# A nanobody against a bacterial RraB-domain protein

The surface covered by this binder was a face of β-strands with loops at its edges, where aromatic side chains lay among acidic and basic ones. It belonged to a bacterial protein containing a regulator of ribonuclease activity B (RraB) domain, and the binder was a 118-residue nanobody.

Target sequence: MVYPNDADGHGLRRVAAGGSDMSQPMEIDFFIAVPDKKSGEAIAAKIELLGYKTKLSLDSESDEWTCYCSRFMVPTYASVVECQTELNHLSKEFGGYSDGWGTFGNVESN

Starting nanobody: EVQLVESGGGLVQPGGSLRLSCTASGMIAIIKEMGWYRQAPGNQRELAATINIFGDTNYADSVKGRFTISRDKNTVYLQMNSLKPEDTAVYYCHLGAYLRGGIGGEYWGQGTQVTVSS

Structure prediction before any mutation:
Amino acid sequence: MVYPNDADGHGLRRVAAGGSDMSQPMEIDFFIAVPDKKSGEAIAAKIELLGYKTKLSLDSESDEWTCYCSRFMVPTYASVVECQTELNHLSKEFGGYSDGWGTFGNVESN
Amino acid sequence: EVQLVESGGGLVQPGGSLRLSCTASGMIAIIKEMGWYRQAPGNQRELAATINIFGDTNYADSVKGRFTISRDKNTVYLQMNSLKPEDTAVYYCHLGAYLRGGIGGEYWGQGTQVTVSS
């Protein structure tokens, strides 16, 4: 275990324990909480300029909006933290904030 | 607990059509991808068609132009036209999703038989 003992480090340990090759790229999904549809659209447009694919989604049960952002990348601790920091900074102008990340890893043939 | 309910399989003549459907239920927060994989006897399971949260589709070369995948909320459909005997297989619904509580996973249906015979 070479990851820090925080939420991101725990997440990376969980991905590694699932059998993923942490030295190889995988699709990482970042979650951005946004206050409404129009703010979400503005945030998504800026994030797409950084090379992410985005989808704005409404959870009908909670009425909460999420800008779902995906990037194919090598999942180092530094890179996951840097992406969240950058996305959070971009989102603040529109009332949004970084709300975690997830991945399905890169185990394809097992 | 996630459940996948498949329907629409059966026996059909070459050149015929079938429409598969699969509905996902449970504590699902975000569906990343849904699709269909198929397995003929003696073969490995192979992708037939997928559709992701962005609306991107992916088809096996052997079905392009004949199969169409679509999604409405938690239900994925596979319209299969111009069916050939080579399409005979068990078709498995596949789901990639993040559950409420933040856990992501992949889930498989029990499979539905499609048989194309003259």
């Amino acid at each position: 275990m070479v990851y820090p003992n925080d939420a991101d480090g725990h997440g990376l340990r969980r991905v590694a324990a699932g059998g993923s090759d942490m030295s190889q790229p995988m699709e990482i999904d970042f979650f951005i909480a946004v206050p409404d549809k129009k703010s979400g659209e503005a945030i998504a447009a800026k994030i797409e300029l950084l090379g992410y694919k985005t989808k704005l989604s409404l959870d009908s049960e909670s009425d909460e909006w999420t800008c779902y952002c995906s990037r194919f990348m090598v999942p180092t601790y530094a890179s996951v933290v840097e992406c969240q920091t950058e996305l959070n900074h971009l989102s603040k102008e529109f009332g949004g904030y970084s709300d975690g990340w997830g991945t399905f890893g890169n185990v394809e043939s097992n | 607990e996630v459940q996948l309910v498949e329907s629409g399989g059966g026996l059909v003549q070459p050149g015929g059509s079938l429409r598969l459907s699969c509905t996902a239920s449970g504590m699902i927060a975000i569906i990343k991808e849904m699709g269909w994989y198929r397995q003929a006897p003696g073969n490995q399971r192979e992708l037939a068609a997928t559709i992701n949260i962005f609306g991107d589709t992916n088809y096996a070369d052997s079905v392009k132009g004949r199969f169409t995948i679509s999604r409405d909320k938690n239900t994925v459909y596979l319209q299969m036209n111009s069916l050939k005997p080579e399409d005979t297989a068990v078709y498995y619904c596949h789901l990639g999703a993040y559950l409420r509580g933040g856990i992501g996973g992949e889930y498989w249906g029990q499979g539905t038989q499609v048989t194309v015979s003259s």

All structures and changes in binding were computed, and none was measured. Residues are numbered sequentially along each chain, without an antibody numbering scheme. Each edit was made to the binder in the working design, meaning the best one so far.

## CDR3 and the target's loops

The first design carried G104A in CDR3, where the glycine only grazed the target's F104. When this edit was introduced into the starting nanobody, predicted binding improved. The alanine packed against that phenylalanine, probably because its methyl group offered the ring a nonpolar surface that glycine lacked. G104A entered the working design.

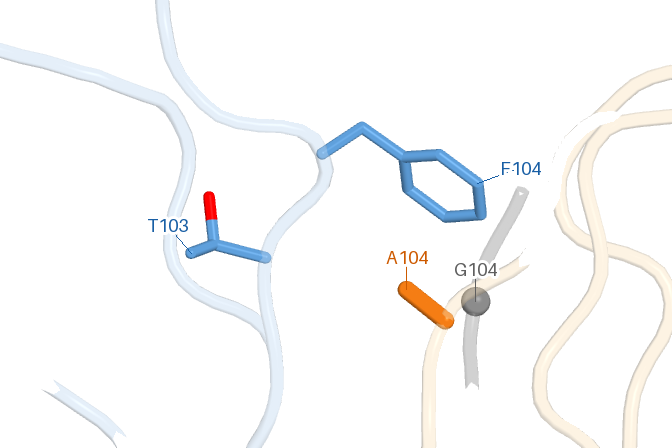
G104A near target T103 and F104, with the old side chain gray, the new one orange and target residues blue. Only one of the repeated predictions is pictured each time, with dashes for its possible hydrogen bonds; some don't hold up in repeat predictions, and the text doesn't count them.

G96K changed another CDR3 glycine that barely reached target F104. Computed binding strength was higher than for the working design. The lysine packed on the ring, and binder E106 gained a hydrogen bond to target S109. Lysine has a hydrocarbon stem beneath its charged tip, and this added bulk may have been what helped. G96K was carried forward too.

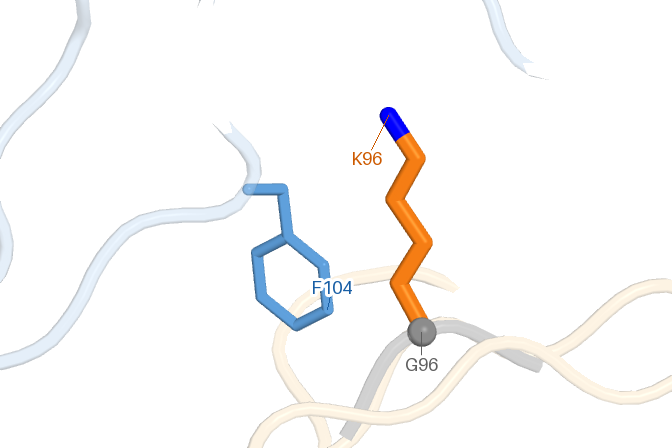
G96K beside target F104.

R100S replaced a CDR3 arginine that formed salt bridges with target D59 and E61. Under this edit, modelled binding was essentially unaffected. The serine made no steady contact, and binder K32 lost its hydrogen bond to target S70. The salt bridges apparently added little, as often happens when water competes for charged groups. The working design kept R100.

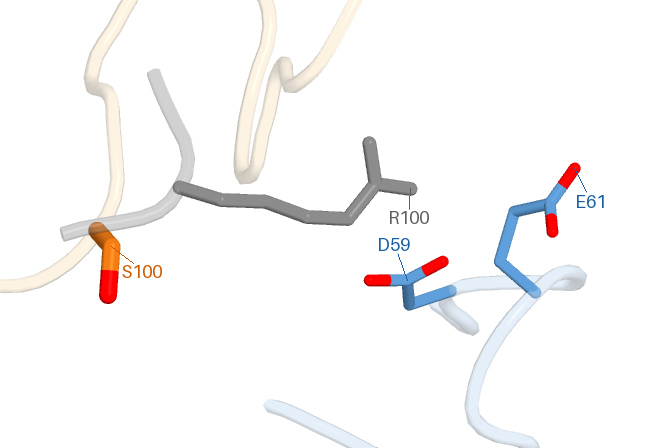
R100S with target D59 and E61.

## CDR2 and CDR3 on the sheet and its edge

I53L altered a CDR2 isoleucine that packed on target K55 and Y68. After the edit, the binder was predicted to hold the target more tightly. Leucine had the same two partners, while binder K32, F54 and Y98 all stopped packing on Y68, so the contacts did not explain the gain. Leucine branches farther from the backbone and may simply have fitted better. I53L joined G104A/G96K in the working design.

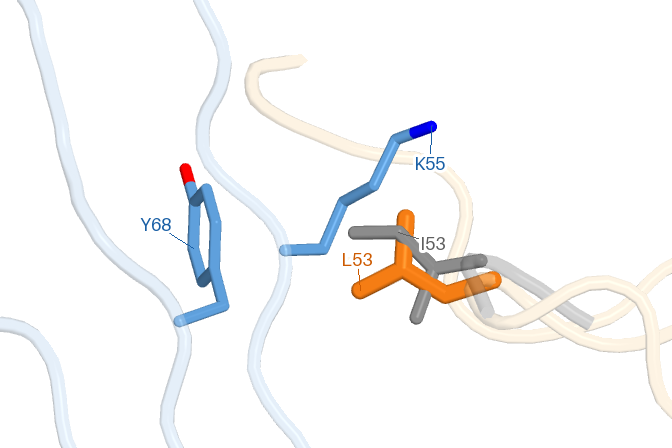
I53L with target K55 and Y68.

Y98Q replaced a CDR3 tyrosine that packed on target D29, F31, G102 and F104. It also hydrogen-bonded to D29 and to the backbone of G102 and T103. The predicted effect was much weaker binding, and the edit was dropped. No reliable arrangement of the complex emerged, so new contacts could not be read. Glutamine can form hydrogen bonds, but presumably could not stand in for a broad, rigid ring.

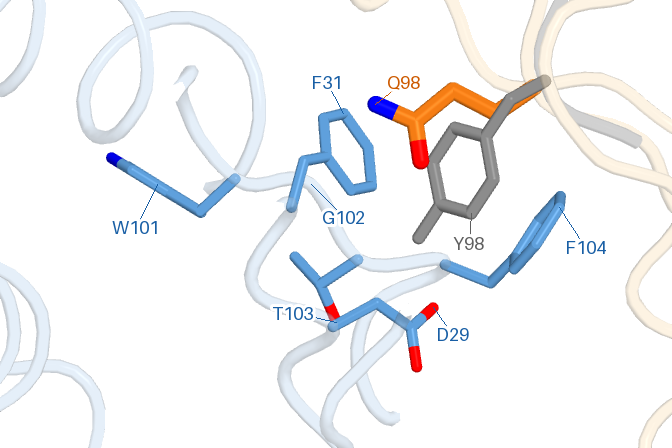
Y98Q among target D29, F31, W101, G102, T103 and F104.

K96G returned position 96 to glycine, removing the lysine that lay against target F104. The binder bearing it was expected to stick less well than the working design. The glycine once more scarcely touched the ring, which suggested that a side chain here still mattered with L53 present. K96 stayed.

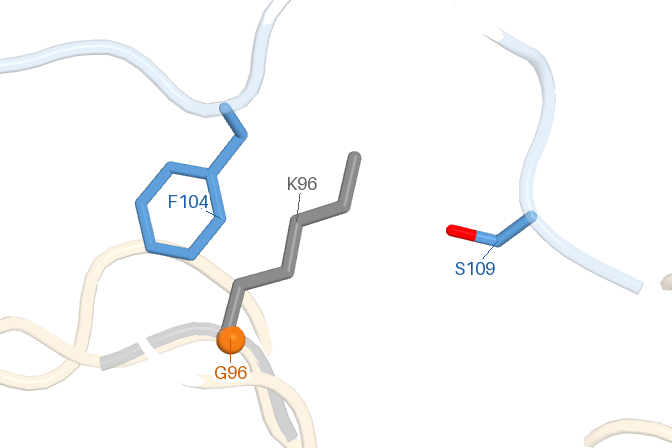
K96G with target F104 and S109.

Y98D put aspartate in place of the tyrosine that linked target D29, F31 and the stretch from G102 to F104. With this edit introduced, predicted binding was greatly weakened, and the complex could not be modelled with confidence. Besides losing the ring, the edit would have brought a negative charge near target D29, probably a poor match. It was set aside.

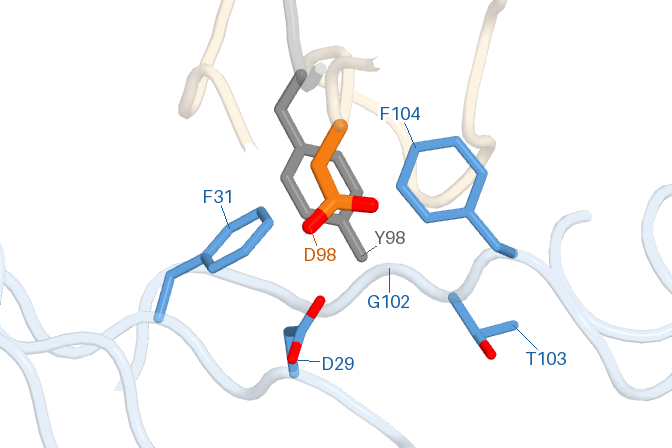
Y98D with target D29, F31, G102, T103 and F104.

## Charged and aromatic contacts across the strands

K32H changed a CDR1 lysine that formed salt bridges with target E27 and D29, packed on D29 and F104, and hydrogen-bonded to S70. Computed binding strength was lower than for the working design, which kept the lysine. Histidine made a hydrogen bond to D29 and still packed on F104, but the salt bridges and the S70 bond were gone. Shorter and mostly neutral, it was probably a poor partner for two carboxylates.

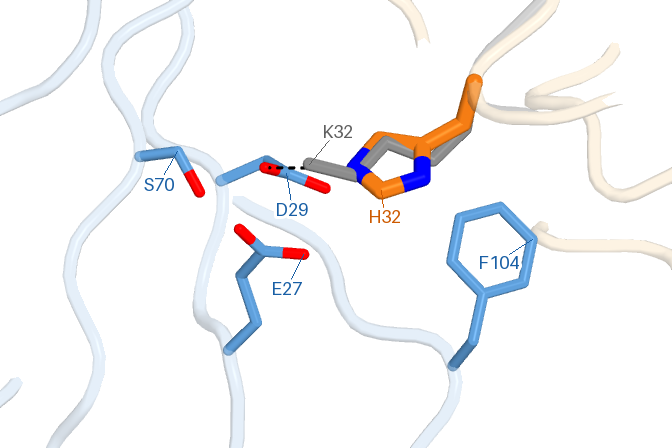
K32H with target E27, D29, S70 and F104.

Y98K offered a positive side chain where the tyrosine had bonded to target D29 and packed on F31, G102 and F104. Under this edit, modelled binding was far worse, and Y98 was retained. The lysine only brushed target F31 and Y68 and made no salt bridge with D29. A charge opposite to the target's apparently could not make up for the tyrosine's shape and hydrogen bonds.

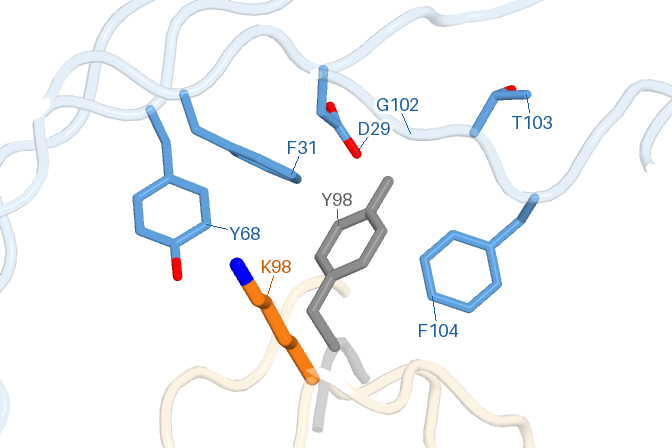
Y98K with target D29, F31, Y68, G102, T103 and F104.

F54Y added a hydroxyl to the CDR2 phenylalanine that rested on target K53, T54, K55 and S70. Afterwards, the binder was predicted to hold on about as tightly as the working design. Tyrosine preserved the packing and added a hydrogen bond to S70. A new bond can merely replace one to water, which may be why it brought no clear gain. F54 stayed.

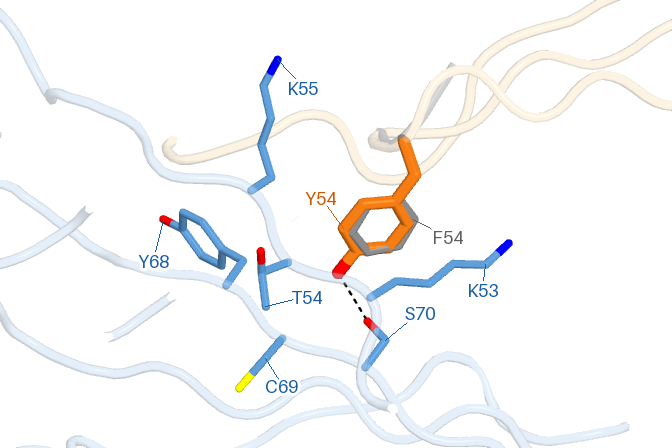
F54Y with target K53, T54, K55, Y68, C69 and S70.

Y98T placed a small, branched residue where the tyrosine had spanned target D29, F31 and G102 to F104. The likely effect, by computation, was much weaker binding, and no dependable placement of the binder was found. Threonine has a hydroxyl too, but holds it close to the backbone, probably too far from the tyrosine's partners. The edit was discarded.

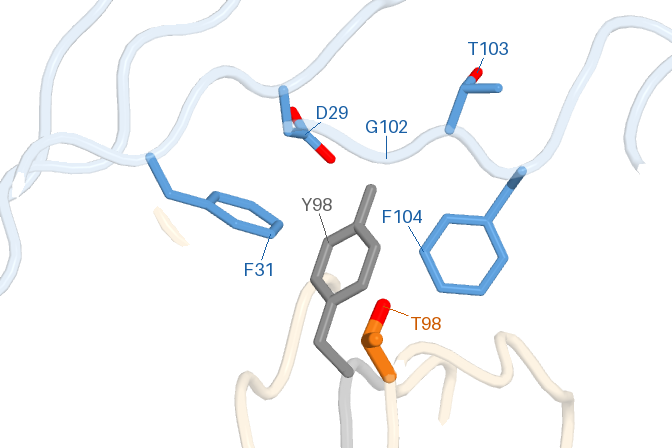
Y98T with target D29, F31, G102, T103 and F104.

R100K replaced the CDR3 arginine, which by now packed on target D59 and E61 and formed a salt bridge with D59. The binder bearing it was expected to stick about as well as the working design. Lysine formed salt bridges with both acids. Since serine had done equally well with neither, this position seemed to contribute little, and R100 was left in place.

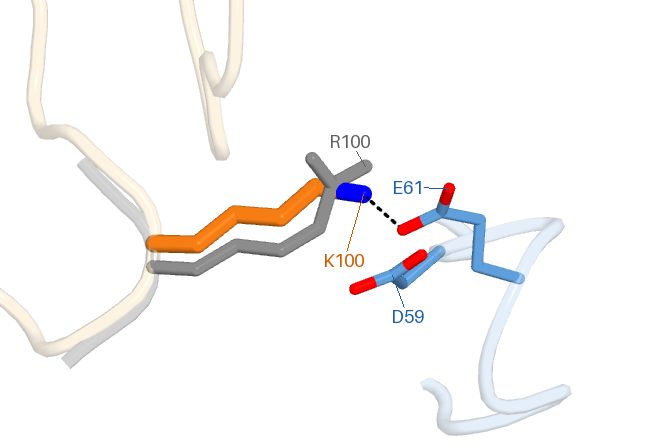
R100K with target D59 and E61.

## Around target Y68 and F104

L53G removed the CDR2 side chain that packed on target K55 and Y68. When it was introduced, predicted binding weakened sharply, so L53 was kept. Glycine made only a faint contact with K55. Binder I30 gained packing on target F31, and binder K32 and F54 on Y68, while framework W108 lost its contact with target N110. These shifts apparently did not make up for the missing nonpolar bulk.

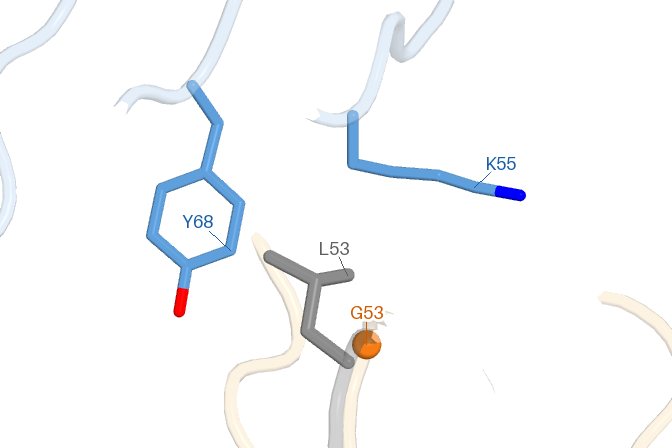
L53G with target K55 and Y68.

A29V enlarged a CDR1 alanine that just reached target Y68. Computed binding strength was about level with the working design. Valine touched target D59 and Y68 only lightly, and binder R100 traded packing on target E61 for a salt bridge with it. Position 29 probably lay too near the rim for the extra carbons to matter, and the edit was not adopted.

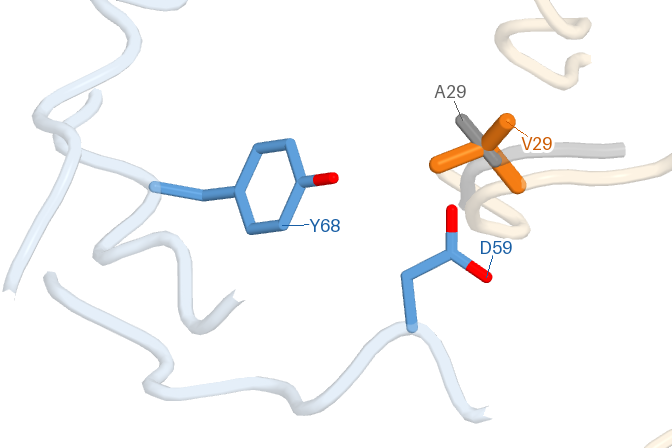
A29V with target D59 and Y68.

K96N swapped the CDR3 lysine lying on target F104 for a shorter, neutral residue. Under this edit, modelled binding was about the same, and K96 remained. Asparagine also packed on the ring. Read alongside the glycine results, this suggested that the position needed a side chain touching F104, with no requirement for a positive charge or a long stem.

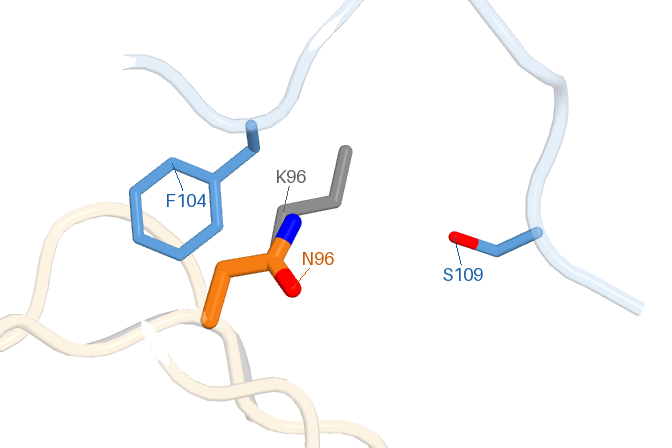
K96N with target F104 and S109.

L53Q put a polar residue of similar size in place of the leucine on target K55 and Y68. After this edit, the binder was predicted to hold on far more loosely, and leucine was retained. Glutamine only skimmed target D29, K55 and S70 and left Y68, while binder I30 took up packing on K55 and F54 lost it. Size alone seemed insufficient, probably because the tyrosine ring and lysine stem favored a nonpolar partner.

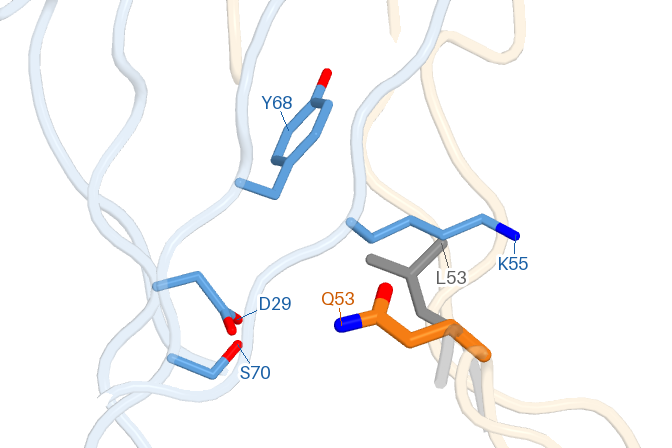
L53Q with target D29, K55, Y68 and S70.

K32R exchanged the CDR1 lysine that paired with target E27 and D29 and also contacted S70 and F104. Binding was predicted to become neither clearly stronger nor weaker. Arginine reproduced both salt bridges, the packing and the hydrogen bond. In contrast to histidine, either long, positive side chain seemed to serve, and the working design kept K32.

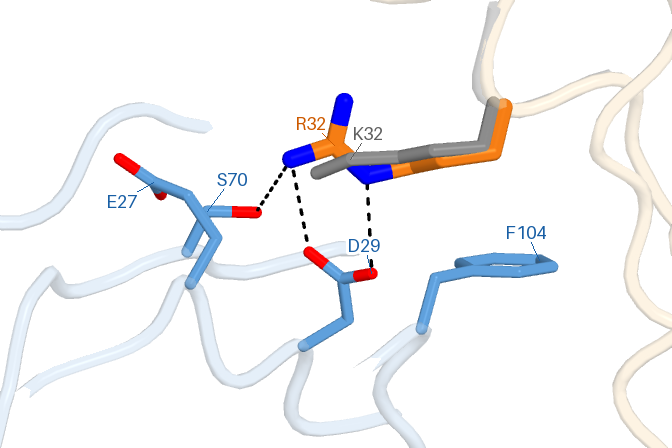
K32R with target E27, D29, S70 and F104.

## The whole interface

The best design overall carried I53L/G96K/G104A. It was predicted to bind far better than the starting nanobody, and its interface was modelled with confidence.

Final sequence: EVQLVESGGGLVQPGGSLRLSCTASGMIAIIKEMGWYRQAPGNQRELAATINLFGDTNYADSVKGRFTISRDKNTVYLQMNSLKPEDTAVYYCHLKAYLRGGIAGEYWGQGTQVTVSS

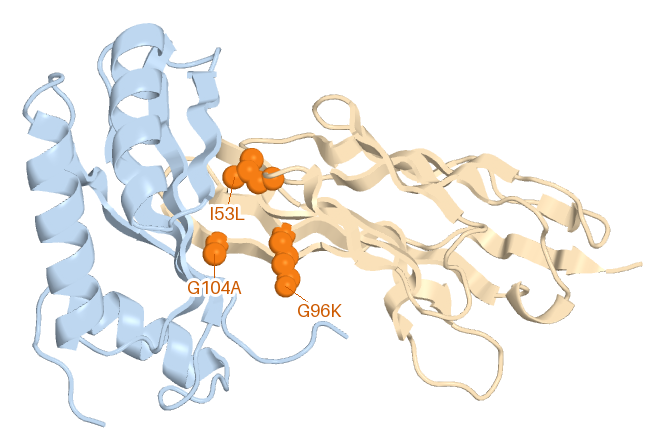
The final complex, with the target pale blue, the binder pale orange and the side chains changed by I53L/G96K/G104A as orange spheres.

The predictions favored an interface carried by binder positions 98, 53 and 32. Position 98 called for tyrosine, which combined ring packing with hydrogen bonds between target D29, F31 and the G102 to F104 stretch, although no other aromatic residue was tried. Position 53 needed a nonpolar side chain against target K55 and Y68, with leucine ahead of isoleucine. Position 32 needed a long, positive one, lysine or arginine, for target E27 and D29. Target F104 was best surrounded by side chains, with alanine at binder position 104 and lysine or asparagine at 96.

The models were indifferent to the edits tried at binder positions 29, 54 and 100, even when a hydrogen bond or salt bridge was added. They argued against glycine at 53, 96 or 104, glutamine at 53, histidine at 32, and small, polar or charged replacements for Y98.